# Nanobody variants against the CRISPR protein Cse2/CasB

The surface covered by this nanobody ran from the target's N-terminal loop along the helix that follows it, and took in a mid-chain loop and the start of a later helix. It combined nonpolar patches with charged side chains and exposed backbone. The target was the type I-E CRISPR-associated protein Cse2/CasB.

Target sequence: MNDDPASPGAVILGWWGQNIGLRDSGAARALAARLRRNTDVEILCEAPVQELAPKLGLNSAGNARRLLRLVRVLAEFRDNSAESFAHRLGGSDPVLSPARFQRLLRADGDELTTALIRAARMLGPVETRRCNIARLGQDLLYWNDTTRMRWSFDYFHAPQPEAPQPIATETPA

Starting nanobody: QLQLVESGGGLVQAGGSMRLSCAASRNISINEAGWHRQAPGKQRELVAKIFGENTSYADSVKGRFTISRDNTKNTVYLQMNSLKVEDTAVYYCAAIFINGTKFYWGQGTQVTVSS

Folding the sequences together gives this model.
């Protein structure tokens, strides 16, 4: 029996997996497309979106913009992988330039949502976009200075204290 | 501490079969689990994954590989049939659990398919 409570990220990953991440589901593909292109009100009328809201404490008009940001950004991804979104954007040959990444981290409100969606689209066609969905969802739910700092280290591919360390055995011949 | 322990790798002739196992060291629900592989000189690639009652596979293994799990044992399996030389790689188990956002990785197990 599992005694550990689900994290908000795990709740978001489960929801995403059921509704968006089913690669062979026409219904999942169609929902994801609607979340990417439809108006705020149309998205808030999607039953899966309304089912997610109370699980995250976002079931009120005052939280609608946070809920919309979450589901719109998550709909840009078709696969779950180990690397964070910021990690996928950065590195030695970054997908998103350092200047544009800095502007993304300083953005708020609708500007933040737009910047996140544009950044996700720079990873390539939707069928190839992947990142750590649980981490992305949790970070968007708790978008604060600590999260921004962590994204900065991820973007530059800095080692994390809890990340699996590669066993780099370099054997000079 | 939470670990993934892999078993079942080794040497097999082309056309043969092999089953990999991956067990979690704690009794905690898996949100998603999968198998990845890395051939020499190549990037690690997703081979198969399982989340809830759903599975997905890389095109190169569809019809030959089957991922499954036993929730009572917190164990994930990869049944590999009709093995080919190009399946030779280090296979890694990966999982994300319901209590966090971190992917956990096994140490990897070598699978070598000889002709």
């Amino acid at each position: 029996m599992n005694d550990d409570p689900a994290s908000p990220g795990a709740v978001i990953l489960g929801w995403w997996g059921q509704n968006i991440g089913l690669r062979d589901s026409g219904a999942a593909r169609a929902l994801a497309a609607r979340l990417r292109r439809n108006t705020d009100v149309e998205i808030l009328c999607e039953a899966p979106v309304q089912e997610l809201a109370p699980k995250l404490g976002l079931n009120s008009a005052g939280n609608a913009r946070r809920l919309l940001r979450l589901v719109r950004v998550l709909a840009e991804f078709r696969d779950n992988s180990a690397e964070s979104f910021a990690h996928r954007l950065g590195g030695s040959d970054p997908v998103l330039s350092p200047a544009r990444f800095q502007r993304l981290l300083r953005a708020d409100g609708d500007e933040l949502t737009t910047a996140l969606i544009r950044a996700a689209r720079m990873l390539g066609p939707v069928e190839t976009r992947r990142c750590n969905i649980a981490r992305l969802g949790q970070d968007l739910l708790y978008w604060n200075d600590t999260t921004r700092m962590r994204w900065s280290f991820d973007y530059f591919h800095a080692p994390q204290p809890e990340a699996p360390q590669p066993i780099a055995t370099e054997t000079p011949a | 501490q939470l670990q993934l322990v892999e078993s079942g790798g080794g040497l097999v002739q082309a056309g043969g079969s092999m089953r990999l196992s991956c067990a979690a060291s704690r009794n905690i629900s898996i949100n998603e689990a999968g198998w990845h592989r890395q051939a020499p000189g190549k990037q690690r690639e997703l081979v198969a994954k399982i989340f809830g009652e759903n599975t997905s596979y890389a095109d190169s293994v569809k019809g030959r590989f089957t991922i499954s799990r036993d929730n009572t044992k917190n164990t994930v399996y990869l049944q590999m049939n009709s093995l080919k030389v190009e399946d030779t790689a280090v296979y890694y188990c990966a999982a994300i659990f319901i209590n966090g956002t971190k992917f956990y990785w096994g140490q990897g197990t070598q699978v070598t398919v000889s002709s």

Every structure and binding outcome here was computed, and nothing was measured. Residues were numbered sequentially along each chain, not by an antibody scheme. Each candidate added one mutation to the working design, meaning the best nanobody up to that point.

## 1. p.Lys102Asp

The mutation reversed the charge of binder Lys102, a CDR3 residue that only grazed target Glu162. The variant was predicted to bind about as well as the working design and was not kept. Asp102 formed a salt bridge with target Arg135, and the pose shifted. The backbone of binder Gly100 gained a hydrogen bond to target Ser7, while binder Asn99 lost its bond to target Asp4. The gains and the loss may have cancelled out.

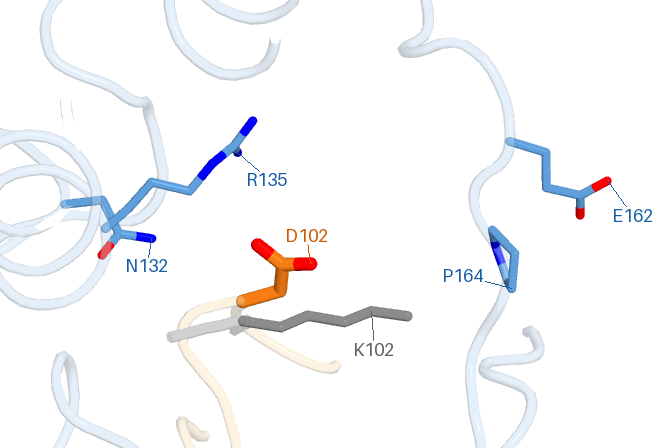
The p.Lys102Asp site, with the old side chain in gray, the new one in orange, and target Asn132, Arg135, Glu162 and Pro164 in blue. These views use one predicted model apiece and draw its polar contacts as dashes; the text counts only contacts that most of the models share.

## 2. p.Thr101Ser

Binder Thr101 in CDR3 rested against target Ala134, Arg135 and Gln138, and its backbone hydrogen-bonded to target Asn132. Relative to the working design, serine made the predicted interaction weaker. The variant could not be placed reliably on the target. Serine keeps the hydroxyl but lacks threonine's methyl group, which probably helped fill the space against this helix.

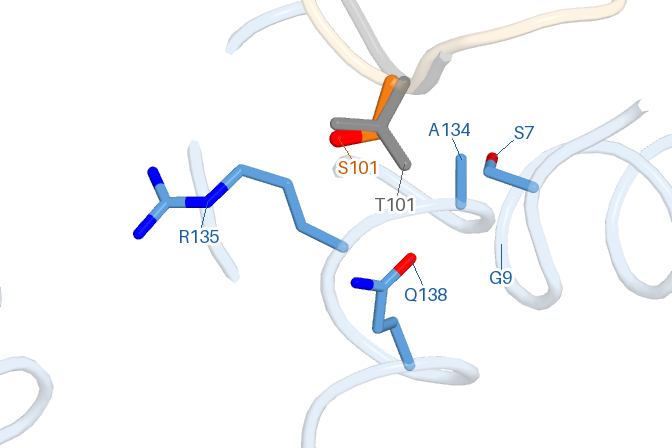
The p.Thr101Ser site with target Ser7, Gly9, Ala134, Arg135 and Gln138.

## 3. p.Lys49Phe

Phenylalanine replaced binder Lys49 in CDR2, the salt-bridge partner of target Asp79. Predicted affinity was compromised, and no dependable complex emerged. A nonpolar ring cannot pair with a carboxylate, so the loss of charge complementarity was a likely cause.

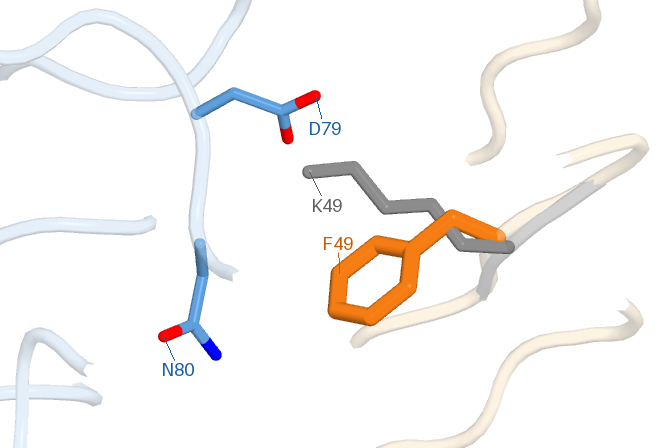
The p.Lys49Phe variant laid onto the working design's pose, beside target Asp79 and Asn80.

## 4. p.Glu32Asp

This candidate shortened binder Glu32 in CDR1, which lay against target Asn80 and hydrogen-bonded to it. Computed binding to the target was lower, and the binding geometry was left uncertain. Aspartate carries the same charge with one methylene fewer, suggesting that the side chain needed enough reach to meet Asn80.

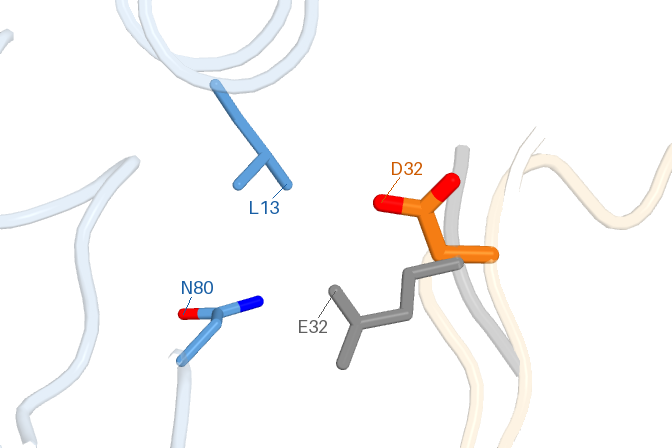
The p.Glu32Asp variant overlaid on the working design's pose, with target Leu13 and Asn80.

## 5. p.Asn31Tyr

Binder Asn31 in CDR1 hydrogen-bonded to the backbone of target Ala10 and touched target Leu13. According to the structural model, tyrosine here decreased binding. No trustworthy pose was obtained. The ring may have been too large for a position so close to the target helix.

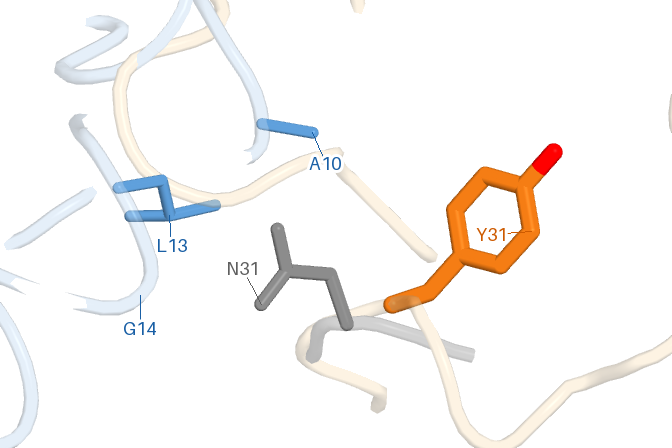
The p.Asn31Tyr variant laid onto the working design's pose, near target Ala10, Leu13 and Gly14.

## 6. p.Asn99Gln

The mutation lengthened binder Asn99 in CDR3, which leaned on target Asp4 and shared a hydrogen bond with it. The variant was predicted to be a worse binder than the working design, and its placement was unresolved. Glutamine offers the same amide, but the added length and flexibility may have made that group harder to hold beside Asp4.

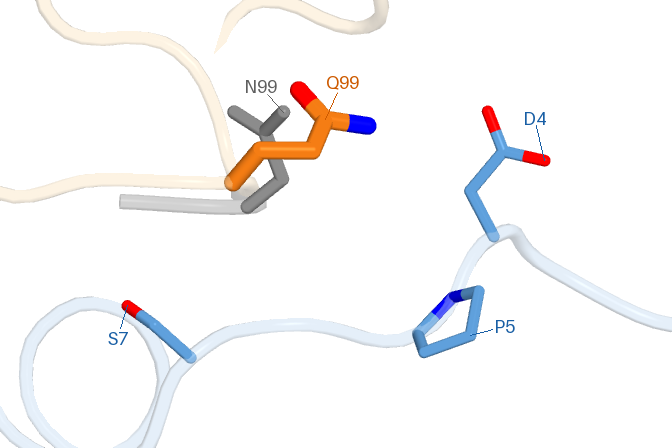
The p.Asn99Gln site with target Asp4, Pro5 and Ser7.

## 7. p.Thr101Pro

Proline replaced binder Thr101, which had a backbone bond to target Asn132 and contacts with target Ala134, Arg135 and Gln138. The modelled interaction was weaker than that of the working design, with no reliable arrangement of the two chains. Proline restricts the backbone and removes its amide hydrogen, either of which could have disturbed the loop. Together with the serine result, this suggested that both threonine's shape and its backbone mattered.

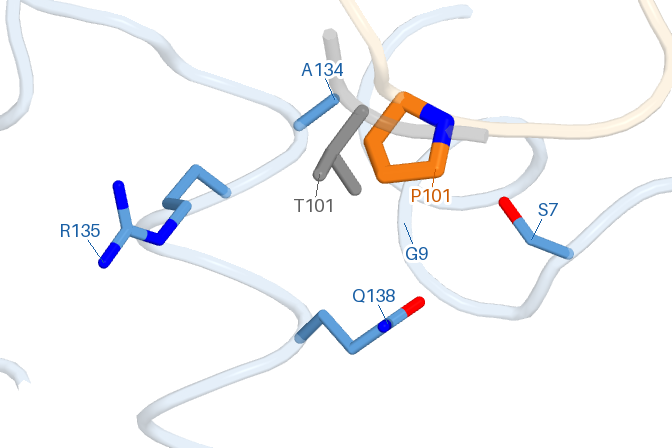
The p.Thr101Pro variant overlaid on the working design's pose, with target Ser7, Gly9, Ala134, Arg135 and Gln138.

## 8. p.Lys49Tyr

Binder Lys49, still paired with target Asp79, was changed to tyrosine. Expected affinity was compromised, so the starting sequence remained the working design. The new contacts could not be assigned with confidence. Tyrosine can donate a hydrogen bond, but like phenylalanine it is bulky and uncharged, and apparently neither ring could stand in for the salt bridge.

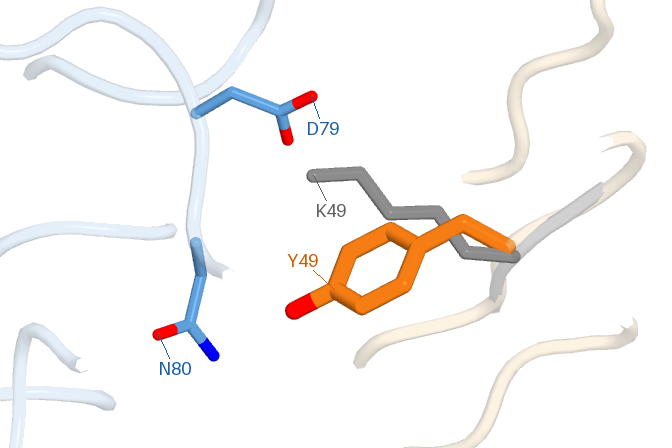
The p.Lys49Tyr variant laid onto the working design's pose, beside target Asp79 and Asn80.

## 9. p.Phe51Leu

Leucine replaced binder Phe51 in CDR2, whose ring lay over target Gly17 and Leu22. Predicted binding was higher, and this candidate became the working design.

Leu51 settled against target Leu13, Trp16 and Gly17 in a shifted pose. Binder Lys49 and Asn54 gained hydrogen bonds to the backbones of target Asn80 and Gly17, respectively, while binder Ile96 lost contact with target Leu13. The smaller nonpolar side chain probably let CDR2 sit more snugly on the helix.

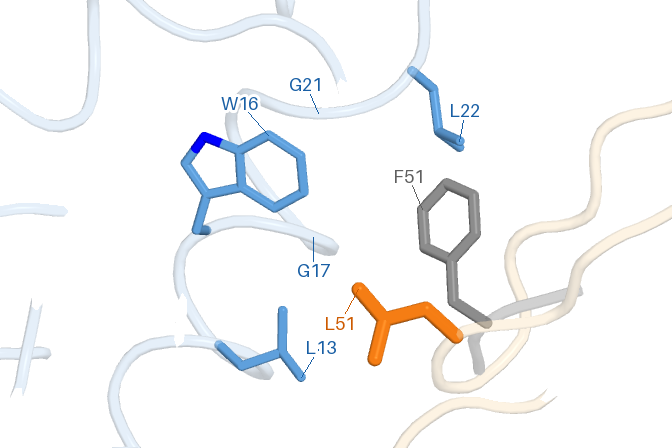
The p.Phe51Leu site with target Leu13, Trp16, Gly17, Gly21 and Leu22.

## 10. p.Leu51Ser

Binder Leu51, now seated on target Leu13, Trp16 and Gly17, was changed to serine. According to the structural model, this greatly decreased binding. No credible pose remained. A small polar side chain would probably leave this hydrophobic patch poorly covered.

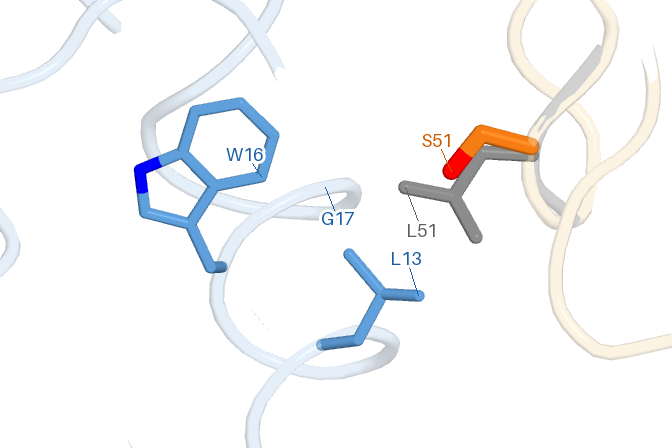
The p.Leu51Ser variant overlaid on the working design's pose, with target Leu13, Trp16 and Gly17.

## 11. p.Leu51Tyr

Tyrosine took the place of binder Leu51 on the same patch of target Leu13, Trp16 and Gly17. The variant was predicted to be a far worse binder than the working design, and its position on the target was uncertain. Phenylalanine had also ranked below leucine, so an aromatic ring seemed to fit less well here. The hydroxyl may have added a cost for burying a polar group.

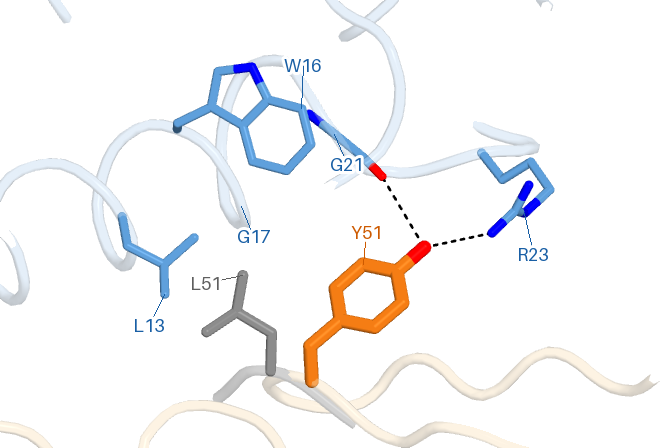
The p.Leu51Tyr site with target Leu13, Trp16, Gly17, Gly21 and Arg23.

## 12. p.Ile98Ala

Binder Ile98 in CDR3 contacted target Ala6 and Ala10 and made a backbone-to-backbone hydrogen bond with target Ser7. Relative to the working design, alanine made the computed interaction weaker. The complex was not well defined. Alanine can in principle make the same backbone bond, so the missing nonpolar bulk was the likelier explanation.

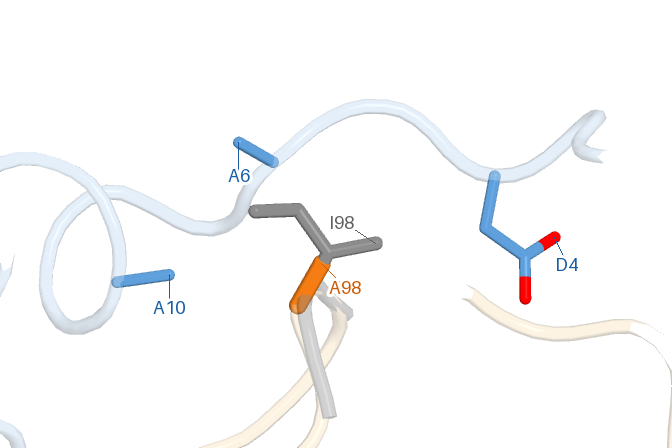
The p.Ile98Ala site with target Asp4, Ala6 and Ala10.

## 13. p.Glu32Trp

Tryptophan replaced binder Glu32, which still touched and hydrogen-bonded to target Asn80. Predicted affinity was greatly improved, and the mutation joined Leu51 in the working design.

Trp32 lay against target Asn80 without the hydrogen bond, and the pose moved. The backbone of binder Gly100 gained a bond to target Ser7, and binder Thr101 regained contact with target Gln138, while binder Lys49 lost its bond to the backbone of target Asn80. Given that the shorter aspartate had fared worse, reach and contact area seemed to matter more here than negative charge. The adjustments in CDR3 may also have contributed.

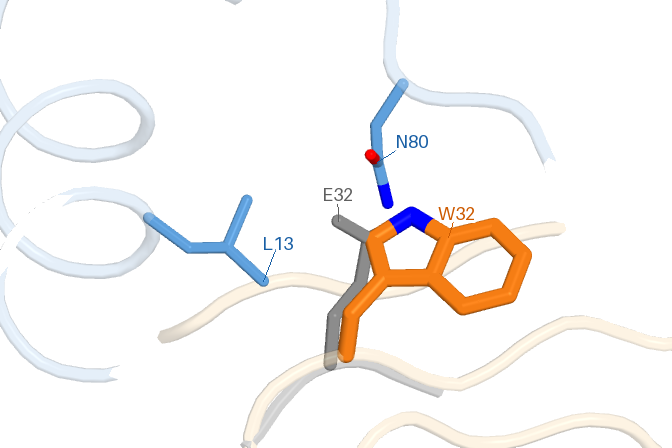
The p.Glu32Trp site with target Leu13 and Asn80.

## 14. p.Phe103Gln

Binder Phe103 in CDR3 spanned target Ser81, Ala82 and Asn132. With glutamine in its place, modelled binding was much lower. Of those contacts, Gln103 kept only target Ala82. The broad ring had probably bridged the two target loops in a way that a flexible polar side chain could not.

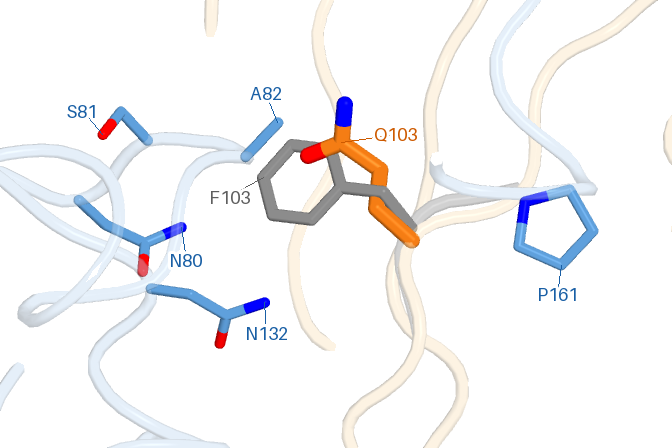
The p.Phe103Gln site with target Asn80, Ser81, Ala82, Asn132 and Pro161.

## 15. p.Asn31Val

Valine replaced binder Asn31, which in the working design hydrogen-bonded to the backbone of target Ala10. According to the structural model, the mutation greatly increased binding, and it was carried forward.

Val31 rested on target Leu13. Elsewhere, binder Thr101 gained contact with target Gly9, and binder Ser29 lost its hydrogen bond to target Asn2. A compact nonpolar group probably suited this face of the helix better than an amide, which must shed water to be buried. Tyrosine's poorer showing, although in an earlier design, was consistent with limited room.

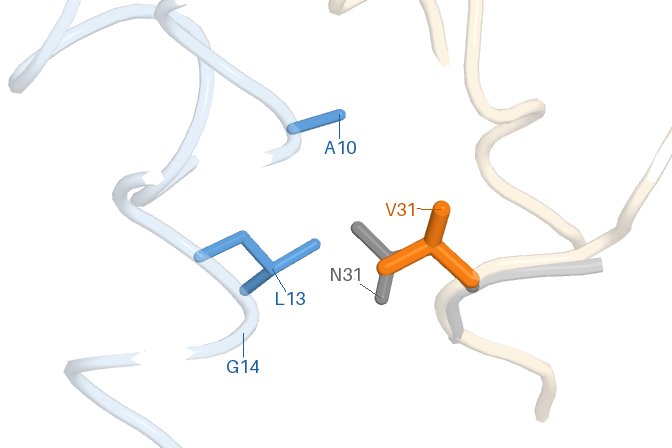
The p.Asn31Val site with target Ala10, Leu13 and Gly14.

## 16. p.Leu51Ile

Binder Leu51, in contact with target Leu13, Trp16 and Gly17, was exchanged for its isomer isoleucine. The variant was predicted to bind far worse than the working design and could not be positioned with confidence. Size and hydrophobicity hardly changed, which pointed to shape. Isoleucine branches nearer the backbone and may have been unable to meet the helix as leucine did.

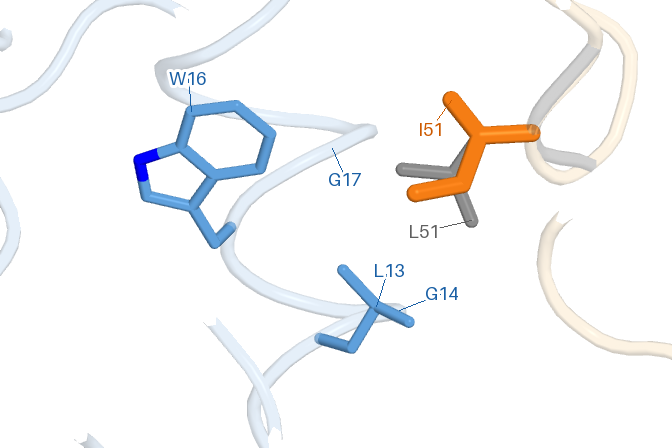
The p.Leu51Ile variant laid onto the working design's pose, with target Leu13, Gly14, Trp16 and Gly17.

## The resulting design

The best design carried p.Asn31Val, p.Glu32Trp and p.Phe51Leu. It was predicted to bind far better than the starting nanobody, and its interface was modelled with confidence.

Final sequence: QLQLVESGGGLVQAGGSMRLSCAASRNISIVWAGWHRQAPGKQRELVAKILGENTSYADSVKGRFTISRDNTKNTVYLQMNSLKVEDTAVYYCAAIFINGTKFYWGQGTQVTVSS

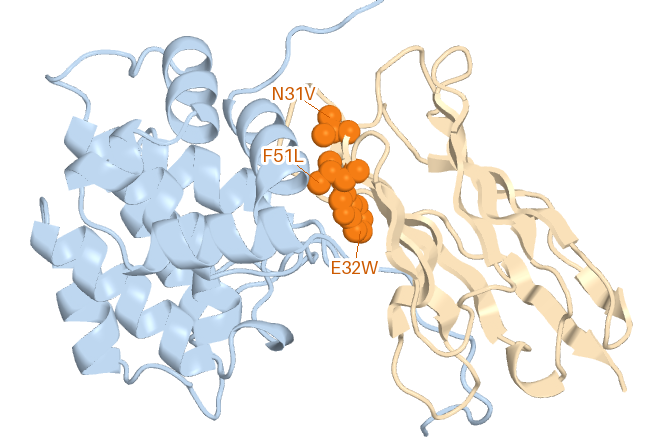
The whole final complex, with the target in pale blue, the binder in pale orange and the side chains that differ from the start as orange spheres.

## What this target wants from a binder

On the target helix around Leu13, Trp16 and Gly17, the predictions favored closely fitted aliphatic side chains, namely valine at binder position 31 and leucine at 51. At the mid-chain loop they favored a broad tryptophan at binder position 32 against target Asn80, a positive lysine at 49 for target Asp79, and a phenylalanine at 103 reaching across to target Asn132.

In CDR3 they favored keeping the bulk of binder Ile98 beside target Ala6, the short amide of Asn99 at target Asp4, and Thr101 between target Gly9 and the helix bearing Ala134. The final model also paired binder Arg26 with target Asp4 and set framework Gln38, Arg44, Tyr92 and Trp105 along target Ala163 to Pro166, although no mutation tested those binder residues.

The predictions disfavored aromatic rings at binder positions 31, 49 and 51, as well as serine or isoleucine at 51. They also went against shortening 32, 98 or 101, lengthening 99, and placing proline at 101 or glutamine at 103. Charge reversal at 102 made little difference. Chemical similarity was a poor guide overall, since several conservative mutations lowered predicted binding, while the large gains came from trading a hydrogen-bonding side chain for a well-fitting nonpolar one.